Client: What is the target, and where does the binder sit?

Consultant: It is a tail terminator protein from an unclassified Caudoviricetes phage, possibly just one domain of it. The site spans strands and loops that mix hydrophobic side chains with glutamates, and the 76-residue binder meets it with its third and fourth helices.

Client: Here are the sequences.

Target: MTYVGPPLPLLSSDVRAWLAAQFTAPEFQGVVFEQGPEPSKYPGRIVLVTPSQGGGLTAEFMFDQPSFQIHVIGEQSRDRRVNAAAEAAERLIYQVDRAILTAVWPQEIAGHHVTHMQRFGSGPSPLPTDSAGRAHFVATYLAEAESGYAR

Starting binder: SRKEAEKKATKELKKLAKKYGLDVKVSPKNFLDKKSQMKLYLKFRKEMKKKLGKKDFLLALAEFFKIMRDFLRATQ

The predicted pose of the binder on its target:
């Protein structure tokens, strides 16, 4: 009678919220967590969580291995503050990396049974600064989550 | 070879079933095709949900997925 499609997979917005909930200490005041696109006018540090192509092995009836990119964009700065802003951005992406790598697996994220999450590739890497000169770092991660078809 | 992968996965799933007290029979025939693998997963999942609390359910599920992931990688 009522269509019930397959349950949605673990989304980048679910991962964003999961990370944001961990970064509440005063040193992270002003860091925004978004699932994209980058807020063009925000001057503070930004963490973007976006889906990535080329995820891992998929067995649709039981689990998926989606991949996610995490971008850290440094606060807007001028002259004397450029190096400190870049260093803070590099520190932040490694703090995010640590949060993922030292998390206890398996756990539940946004109602999903996430059995593992790990680096996908070499870990945090710099990208060219944007047109405003803001530091930019990226890392990719692979999750494994129950697909939900058996629910 | 595929037969060796099926035997290894069968052995590992029998260990998993014993570890958690799950009443699921496993043989290499369960890996014959996608439909057989789905039925095996559903049997394990039902037993896990029936017999395990939330934490052990997640642990057993993660162990099950590791075994299935290893099998699928070995047979691609």
């Amino acid at each position: 009678m009522t269509y019930v499609g397959p349950p949605l997979p673990l989304l980048s917005s679910d991962v964003r919220a999961w990370l944001a909930a961990q970064f509440t200490a005063p040193e992270f005041q002003g860091v925004v967590f978004e699932q994209g696109p980058e807020p063009s006018k925000y001057p503070g540090r930004i963490v973007l969580v976006t889906p990535s192509q080329g995820g891992g092995l998929t067995a649709e009836f039981m689990f998926d291995q989606p991949s996610f990119q995490i971008h850290v964009i440094g606060e807007q700065s001028r002259d004397r503050r450029v190096n400190a802003a870049a260093e803070a951005a590099e520190r932040l992406i490694y703090q995010v990396d640590r949060a993922i790598l030292t998390a206890v697996w398996p756990q539940e994220i946004a109602g999903h049974h996430v059995t593992h999450m790990q680096r996908f590739g070499s870990g945090p890497s710099p990208l060219p600064t944007d047109s405003a000169g803001r530091a930019h770092f990226v890392a990719t991660y692979l999750a494994e989550a129950e697909s939900g078809y058996a629910r | 070879s595929r037969k060796e992968a099926e035997k290894k996965a069968t052995k590992e799933l029998k260990k998993l079933a014993k570890k958690y007290g799950l009443d699921v029979k496993v043989s290499p025939k369960n890996f014959l095709d996608k439909k057989s693998q789905m039925k095996l997963y559903l049997k394990f999942r039902k037993e896990m949900k029936k017999k395990l609390g939330k934490k052990d359910f997640l642990l057993a599920l993660a162990e099950f997925f590791k075994i299935m992931r290893d099998f699928l990688r070995a047979t691609q």

Consultant: All structures and outcomes here come from a prediction model, not from measurement, and real binding may differ.

Client: Take F65Q. Binder Phe65, in helix 4, rests against the target's Met62, Phe63, Thr115, Glu144 and Glu146. What happens?

Consultant: It is predicted to weaken binding greatly relative to the starting design. The model can no longer place the binder with confidence. Glutamine probably brings too polar a group to a spot lined partly by methionine and phenylalanine.

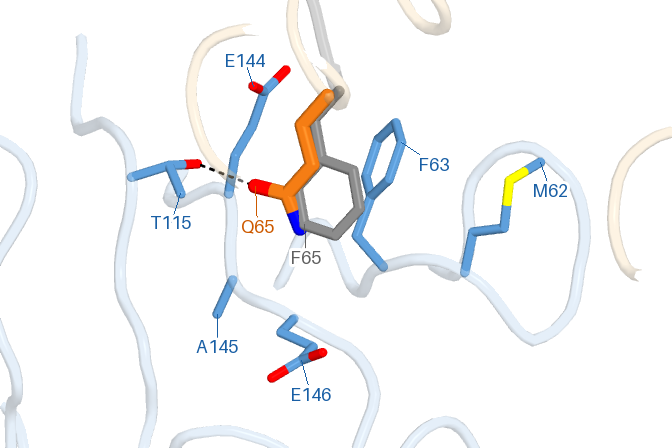
F65Q beside target Met62, Phe63, Thr115, Glu144 and Glu146, with the old side chain gray, the new one orange and the target's residues blue. Throughout, dashed lines are the polar contacts of just the one model drawn; the text goes by what most predictions agree on, which may be fewer bonds.

Client: What about M38E? Binder Met38, in helix 3, lies against target Phe61.

Consultant: This substitution is predicted to strengthen binding, and the variant becomes the running best. Glu38 still leans on target Phe61, presumably through its methylene groups. With no new partner, the contacts leave the gain unexplained.

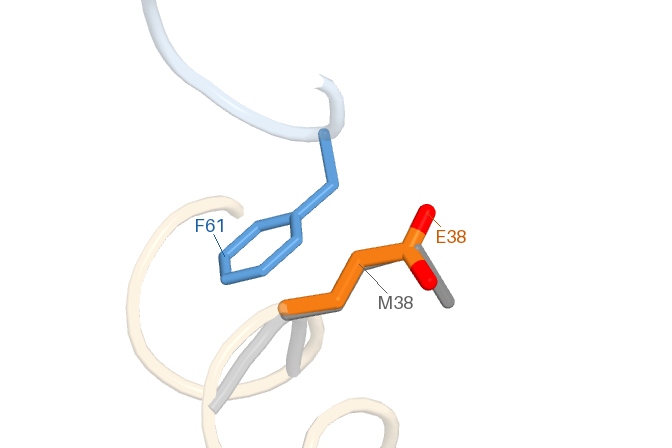
M38E with target Phe61.

Client: With Glu38 in place, consider L58V. Binder Leu58, in helix 4, touches target Pro106, Gln107 and His113.

Consultant: The variant is predicted to be severely damaging. Val58 keeps only target Pro106. Valine is hydrophobic too, but shorter, and apparently cannot span the distance to the other two residues.

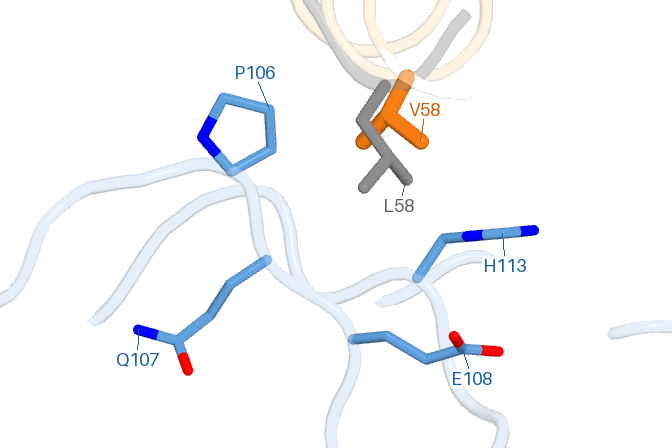
L58V with target Pro106, Gln107, Glu108 and His113.

Client: Binder Lys54, in the same helix, forms a salt bridge with target Glu108. How does K54Y fare?

Consultant: Predicted binding is about the same, so lysine stays. Tyr54 hydrogen-bonds to target Glu108 and His113 and also lies against that histidine. These contacts plausibly make up for the lost salt bridge.

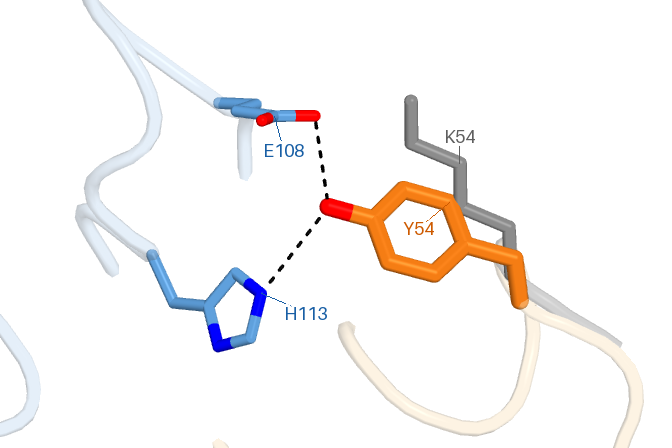
K54Y with target Glu108 and His113.

Client: And Q76W? Gln76, in the loop that ends the binder, only grazes target Leu57.

Consultant: It is predicted to be tolerated, without improving on the running best. Trp76 finds no lasting contact with the target. A large hydrophobic ring likely adds little when nothing holds it against a surface.

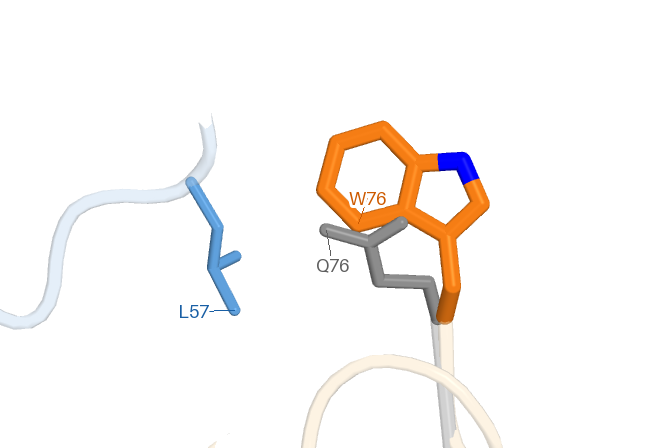
Q76W with target Leu57.

Client: Binder Met68, in helix 4, sits against target Met62. What does M68R do?

Consultant: It is predicted to weaken binding sharply, and no reliable bound arrangement emerges. Two methionines make a flexible, nonpolar contact, and covering a charged arginine there would probably be costly.

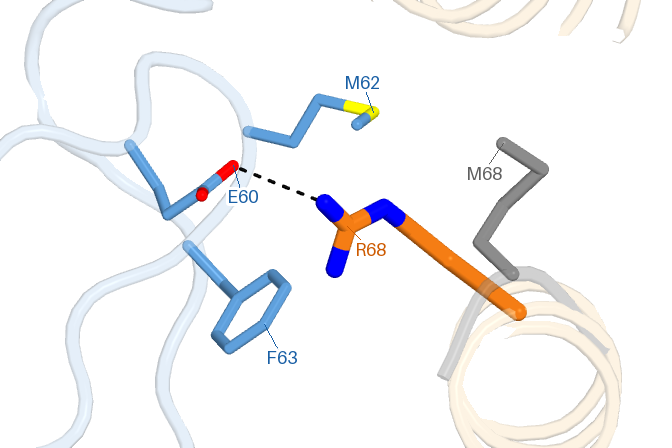
M68R with target Glu60, Met62 and Phe63.

Client: What of A62G? Binder Ala62, also in helix 4, nestles against target Pro106 and Thr115.

Consultant: This one is predicted to be damaging. Gly62 loses target Pro106 and hardly reaches Thr115. Elsewhere, binder Arg73 gains contact with target Leu57, while binder Arg45 leaves target Ala150. The methyl group probably fills a small space, and glycine may also loosen the helix.

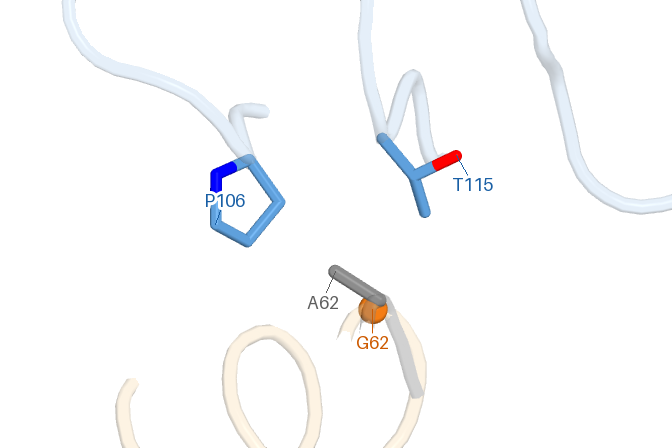
A62G with target Pro106 and Thr115.

Client: Its neighbor in the binder, Leu61, contacts target His113, Thr115 and Glu146 in the running best. How about L61F?

Consultant: The substitution is predicted to weaken binding drastically, leaving the binder's placement uncertain. A rigid aromatic ring may simply not fit where leucine lies against the target's strands.

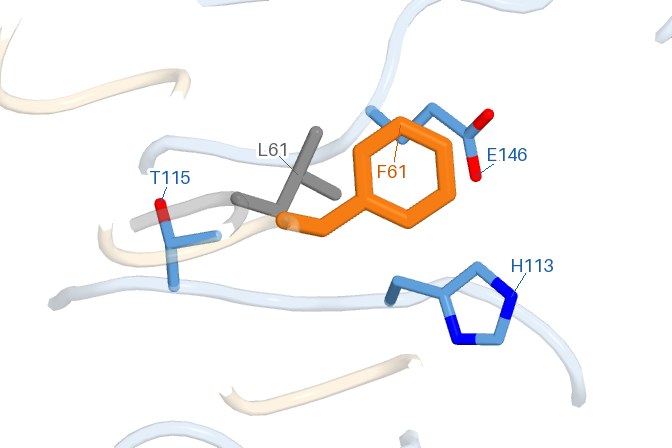
L61F with target His113, Thr115 and Glu146.

Client: Binder Arg73, late in helix 4, just brushes target Leu57. Does R73Q matter?

Consultant: The prediction shows essentially no change, and arginine is kept. Gln73 makes the same faint contact, which suggests that the positive charge contributes little at this edge.

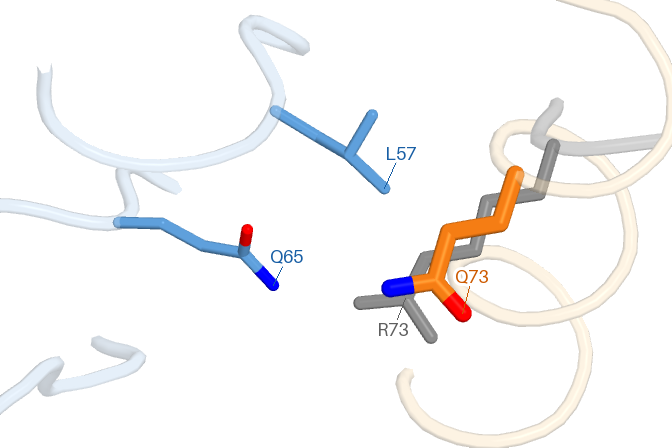
R73Q with target Leu57 and Gln65.

Client: Return to binder Leu58 and its contacts with target Pro106, Gln107 and His113. What about L58A?

Consultant: Alanine is predicted to weaken binding, though less severely than valine. It too retains only target Pro106, so leucine's reach seems to matter. The contacts do not show why valine fares worse, although its branching next to the backbone is generally less favorable in a helix.

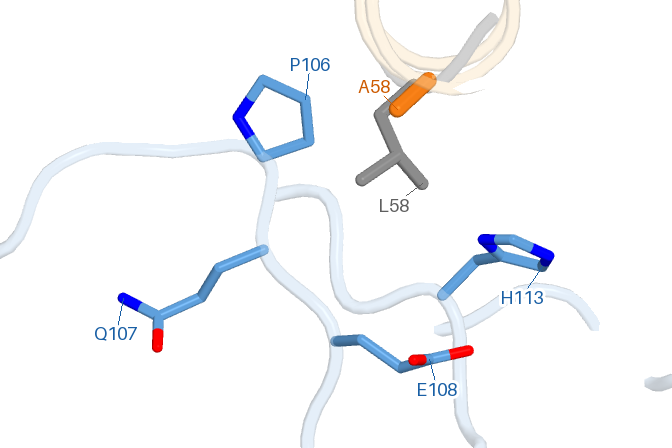
L58A with target Pro106, Gln107, Glu108 and His113.

Client: Binder Leu59, one residue along, touches only target Pro106. How does L59V compare?

Consultant: It is predicted to be tolerated, with no gain, so leucine remains. Val59 still meets target Pro106. Unlike position 58, this one has a single partner, which a shorter side chain can apparently reach.

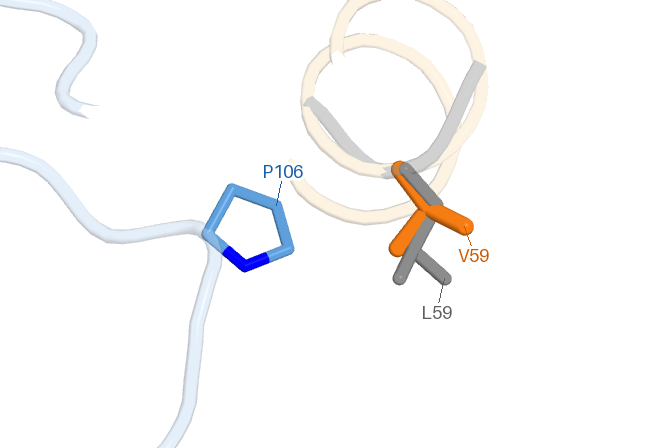
L59V with target Pro106.

Client: In helix 3, binder Lys34 makes slight contact with target Phe61. What follows from K34P?

Consultant: Binding is predicted to stay about level, and the running best stands. Pro34 skims target Phe61 just as lightly. Proline often disrupts helices, but this position lies near the start of one, where it is usually easier to accommodate.

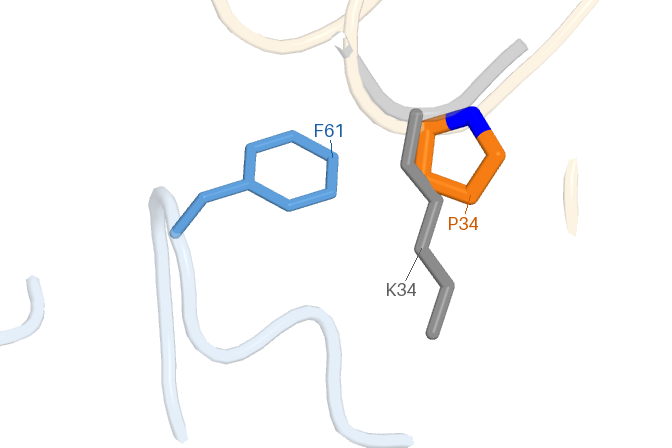
K34P with target Phe61.

Client: Now F65I. Binder Phe65 still lies against target Met62, Phe63, Thr115, Glu144 and Glu146.

Consultant: Isoleucine is predicted to be advantageous, and the new running best carries M38E+F65I. Ile65 gives up target Met62 but keeps the other four contacts, while binder Arg69 and Leu72 both gain contact with target Phe63. A smaller side chain may let the helix settle closer. Taken with the glutamine result, this suggests that the position needs hydrophobic character but no ring.

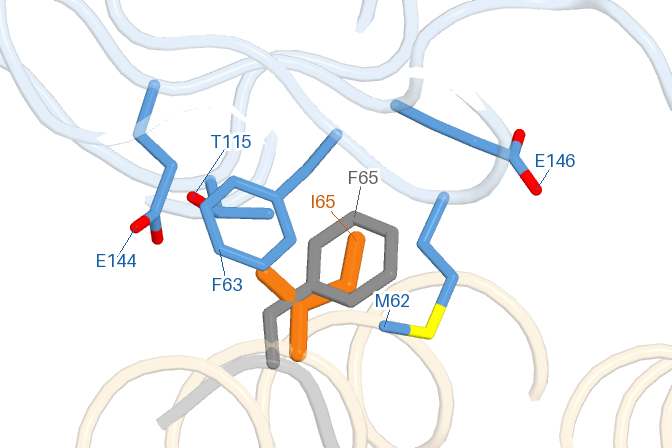
F65I with target Met62, Phe63, Thr115, Glu144 and Glu146.

Client: Binder Leu72, in helix 4, now rests on target Phe63. What is the effect of L72K?

Consultant: It is predicted to be highly damaging. Lys72 contacts target Leu57 instead, and far along the helix, binder Phe57 loses target His113. Replacing a nonpolar partner of the aromatic ring with a charged one may shift the whole helix.

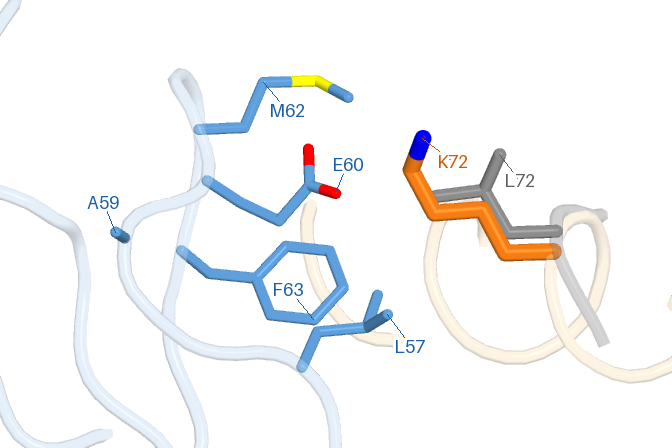
L72K with target Leu57, Ala59, Glu60, Met62 and Phe63.

Client: What about L59V now that Ile65 is present? Binder Leu59 still touches target Pro106.

Consultant: Again it is predicted to be tolerated and is not carried forward. Val59 preserves the proline contact, so either side chain seems adequate in both backgrounds.

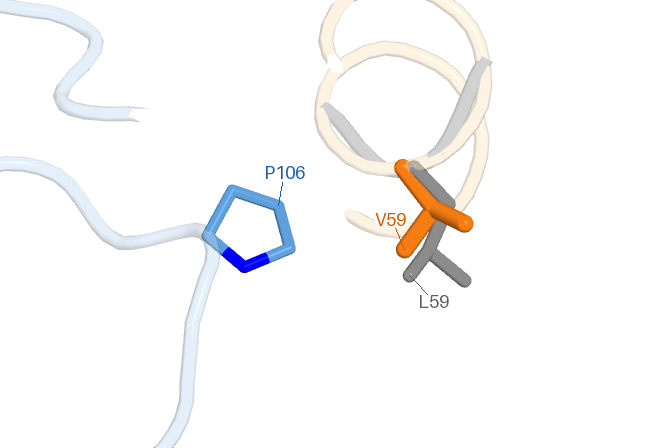
L59V with target Pro106.

Client: And Q76E, where the binder's terminal Gln76 grazes target Leu57?

Consultant: Predicted binding hardly moves, so glutamine stays. Glu76 has the same marginal contact. As with tryptophan, the chain end probably engages the target too little for its chemistry to count.

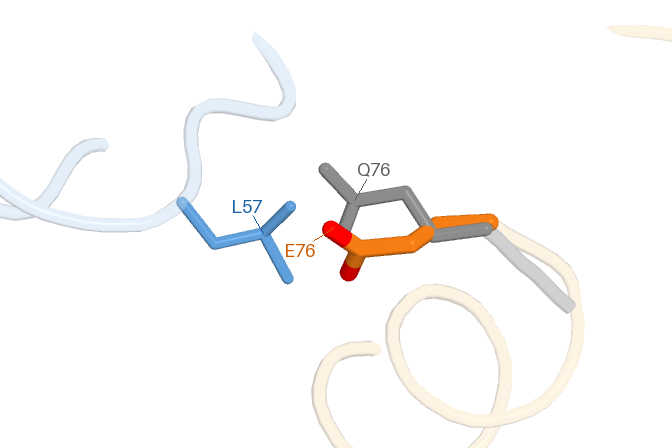
Q76E with target Leu57.

Client: Binder Phe64, in helix 4, scarcely reaches target Met62. How does F64W do?

Consultant: The variant is predicted to weaken binding. Yet Trp64 makes fuller contact with target Met62, and binder Leu42 gains contact with target Ala150. Those additions do not explain the loss; perhaps the larger ring disturbs the binder's own packing.

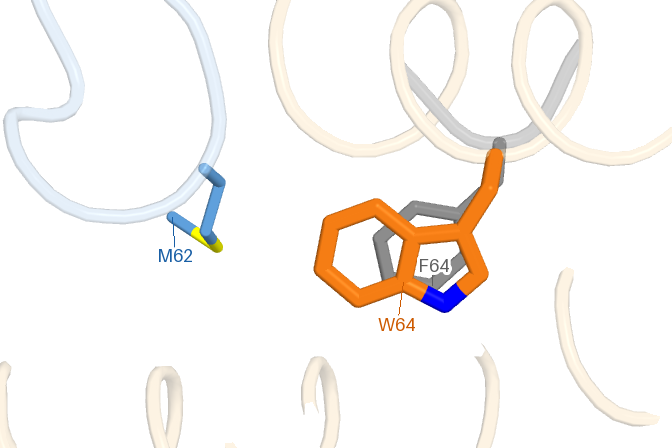
F64W with target Met62.

Client: Which design is best overall?

Consultant: The one with M38E+F65I. It is predicted to bind far more strongly than the starting design, with a confidently modelled interface.

Final binder: SRKEAEKKATKELKKLAKKYGLDVKVSPKNFLDKKSQEKLYLKFRKEMKKKLGKKDFLLALAEFIKIMRDFLRATQ

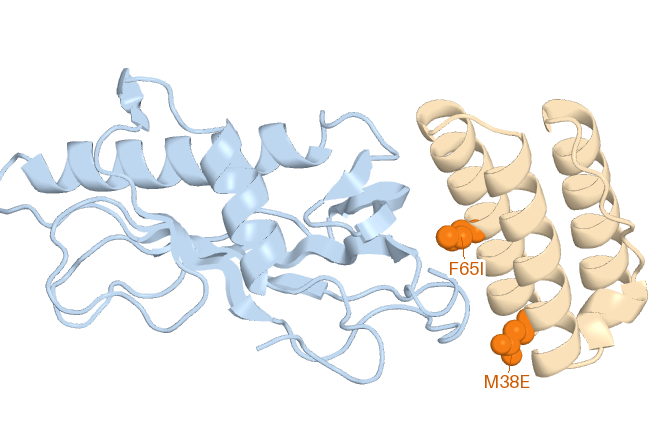
The final complex, with the target pale blue, the binder pale orange and the side chains that differ from the start as orange spheres.

Client: So what does this target want from a binder?

Consultant: The predictions favor a closely fitted, nonpolar face on helix 4. Binder Leu58 spans target Pro106, Gln107 and His113, binder Ala62 fits against target Pro106 and Thr115, and binder Leu61 and Ile65 lie on the strands. Farther along, binder Met68 and Leu72 cover target Met62 and Phe63, respectively.

Around that face, binder Lys54, Arg69, Arg45 and Lys34 form modelled salt bridges with target Glu108, Glu144, Glu146 and Glu60, in that order, although Arg45 also lies near the like charge of target Arg151. Tyrosine serves about as well at 54, and proline at 34 was tolerated before the salt bridge there appeared. In helix 3, glutamate is favored over methionine at 38. Binder Tyr41 contacts target Phe61, Met62 and Ala150 and hydrogen-bonds to Glu146, but no variant tests its importance.

Binder positions 59, 73 and 76 accept the substitutions tried. The predictions argue against shortening 58 or 62, placing larger rings at 61 or 64, and putting polar or charged side chains at 65, 68 or 72.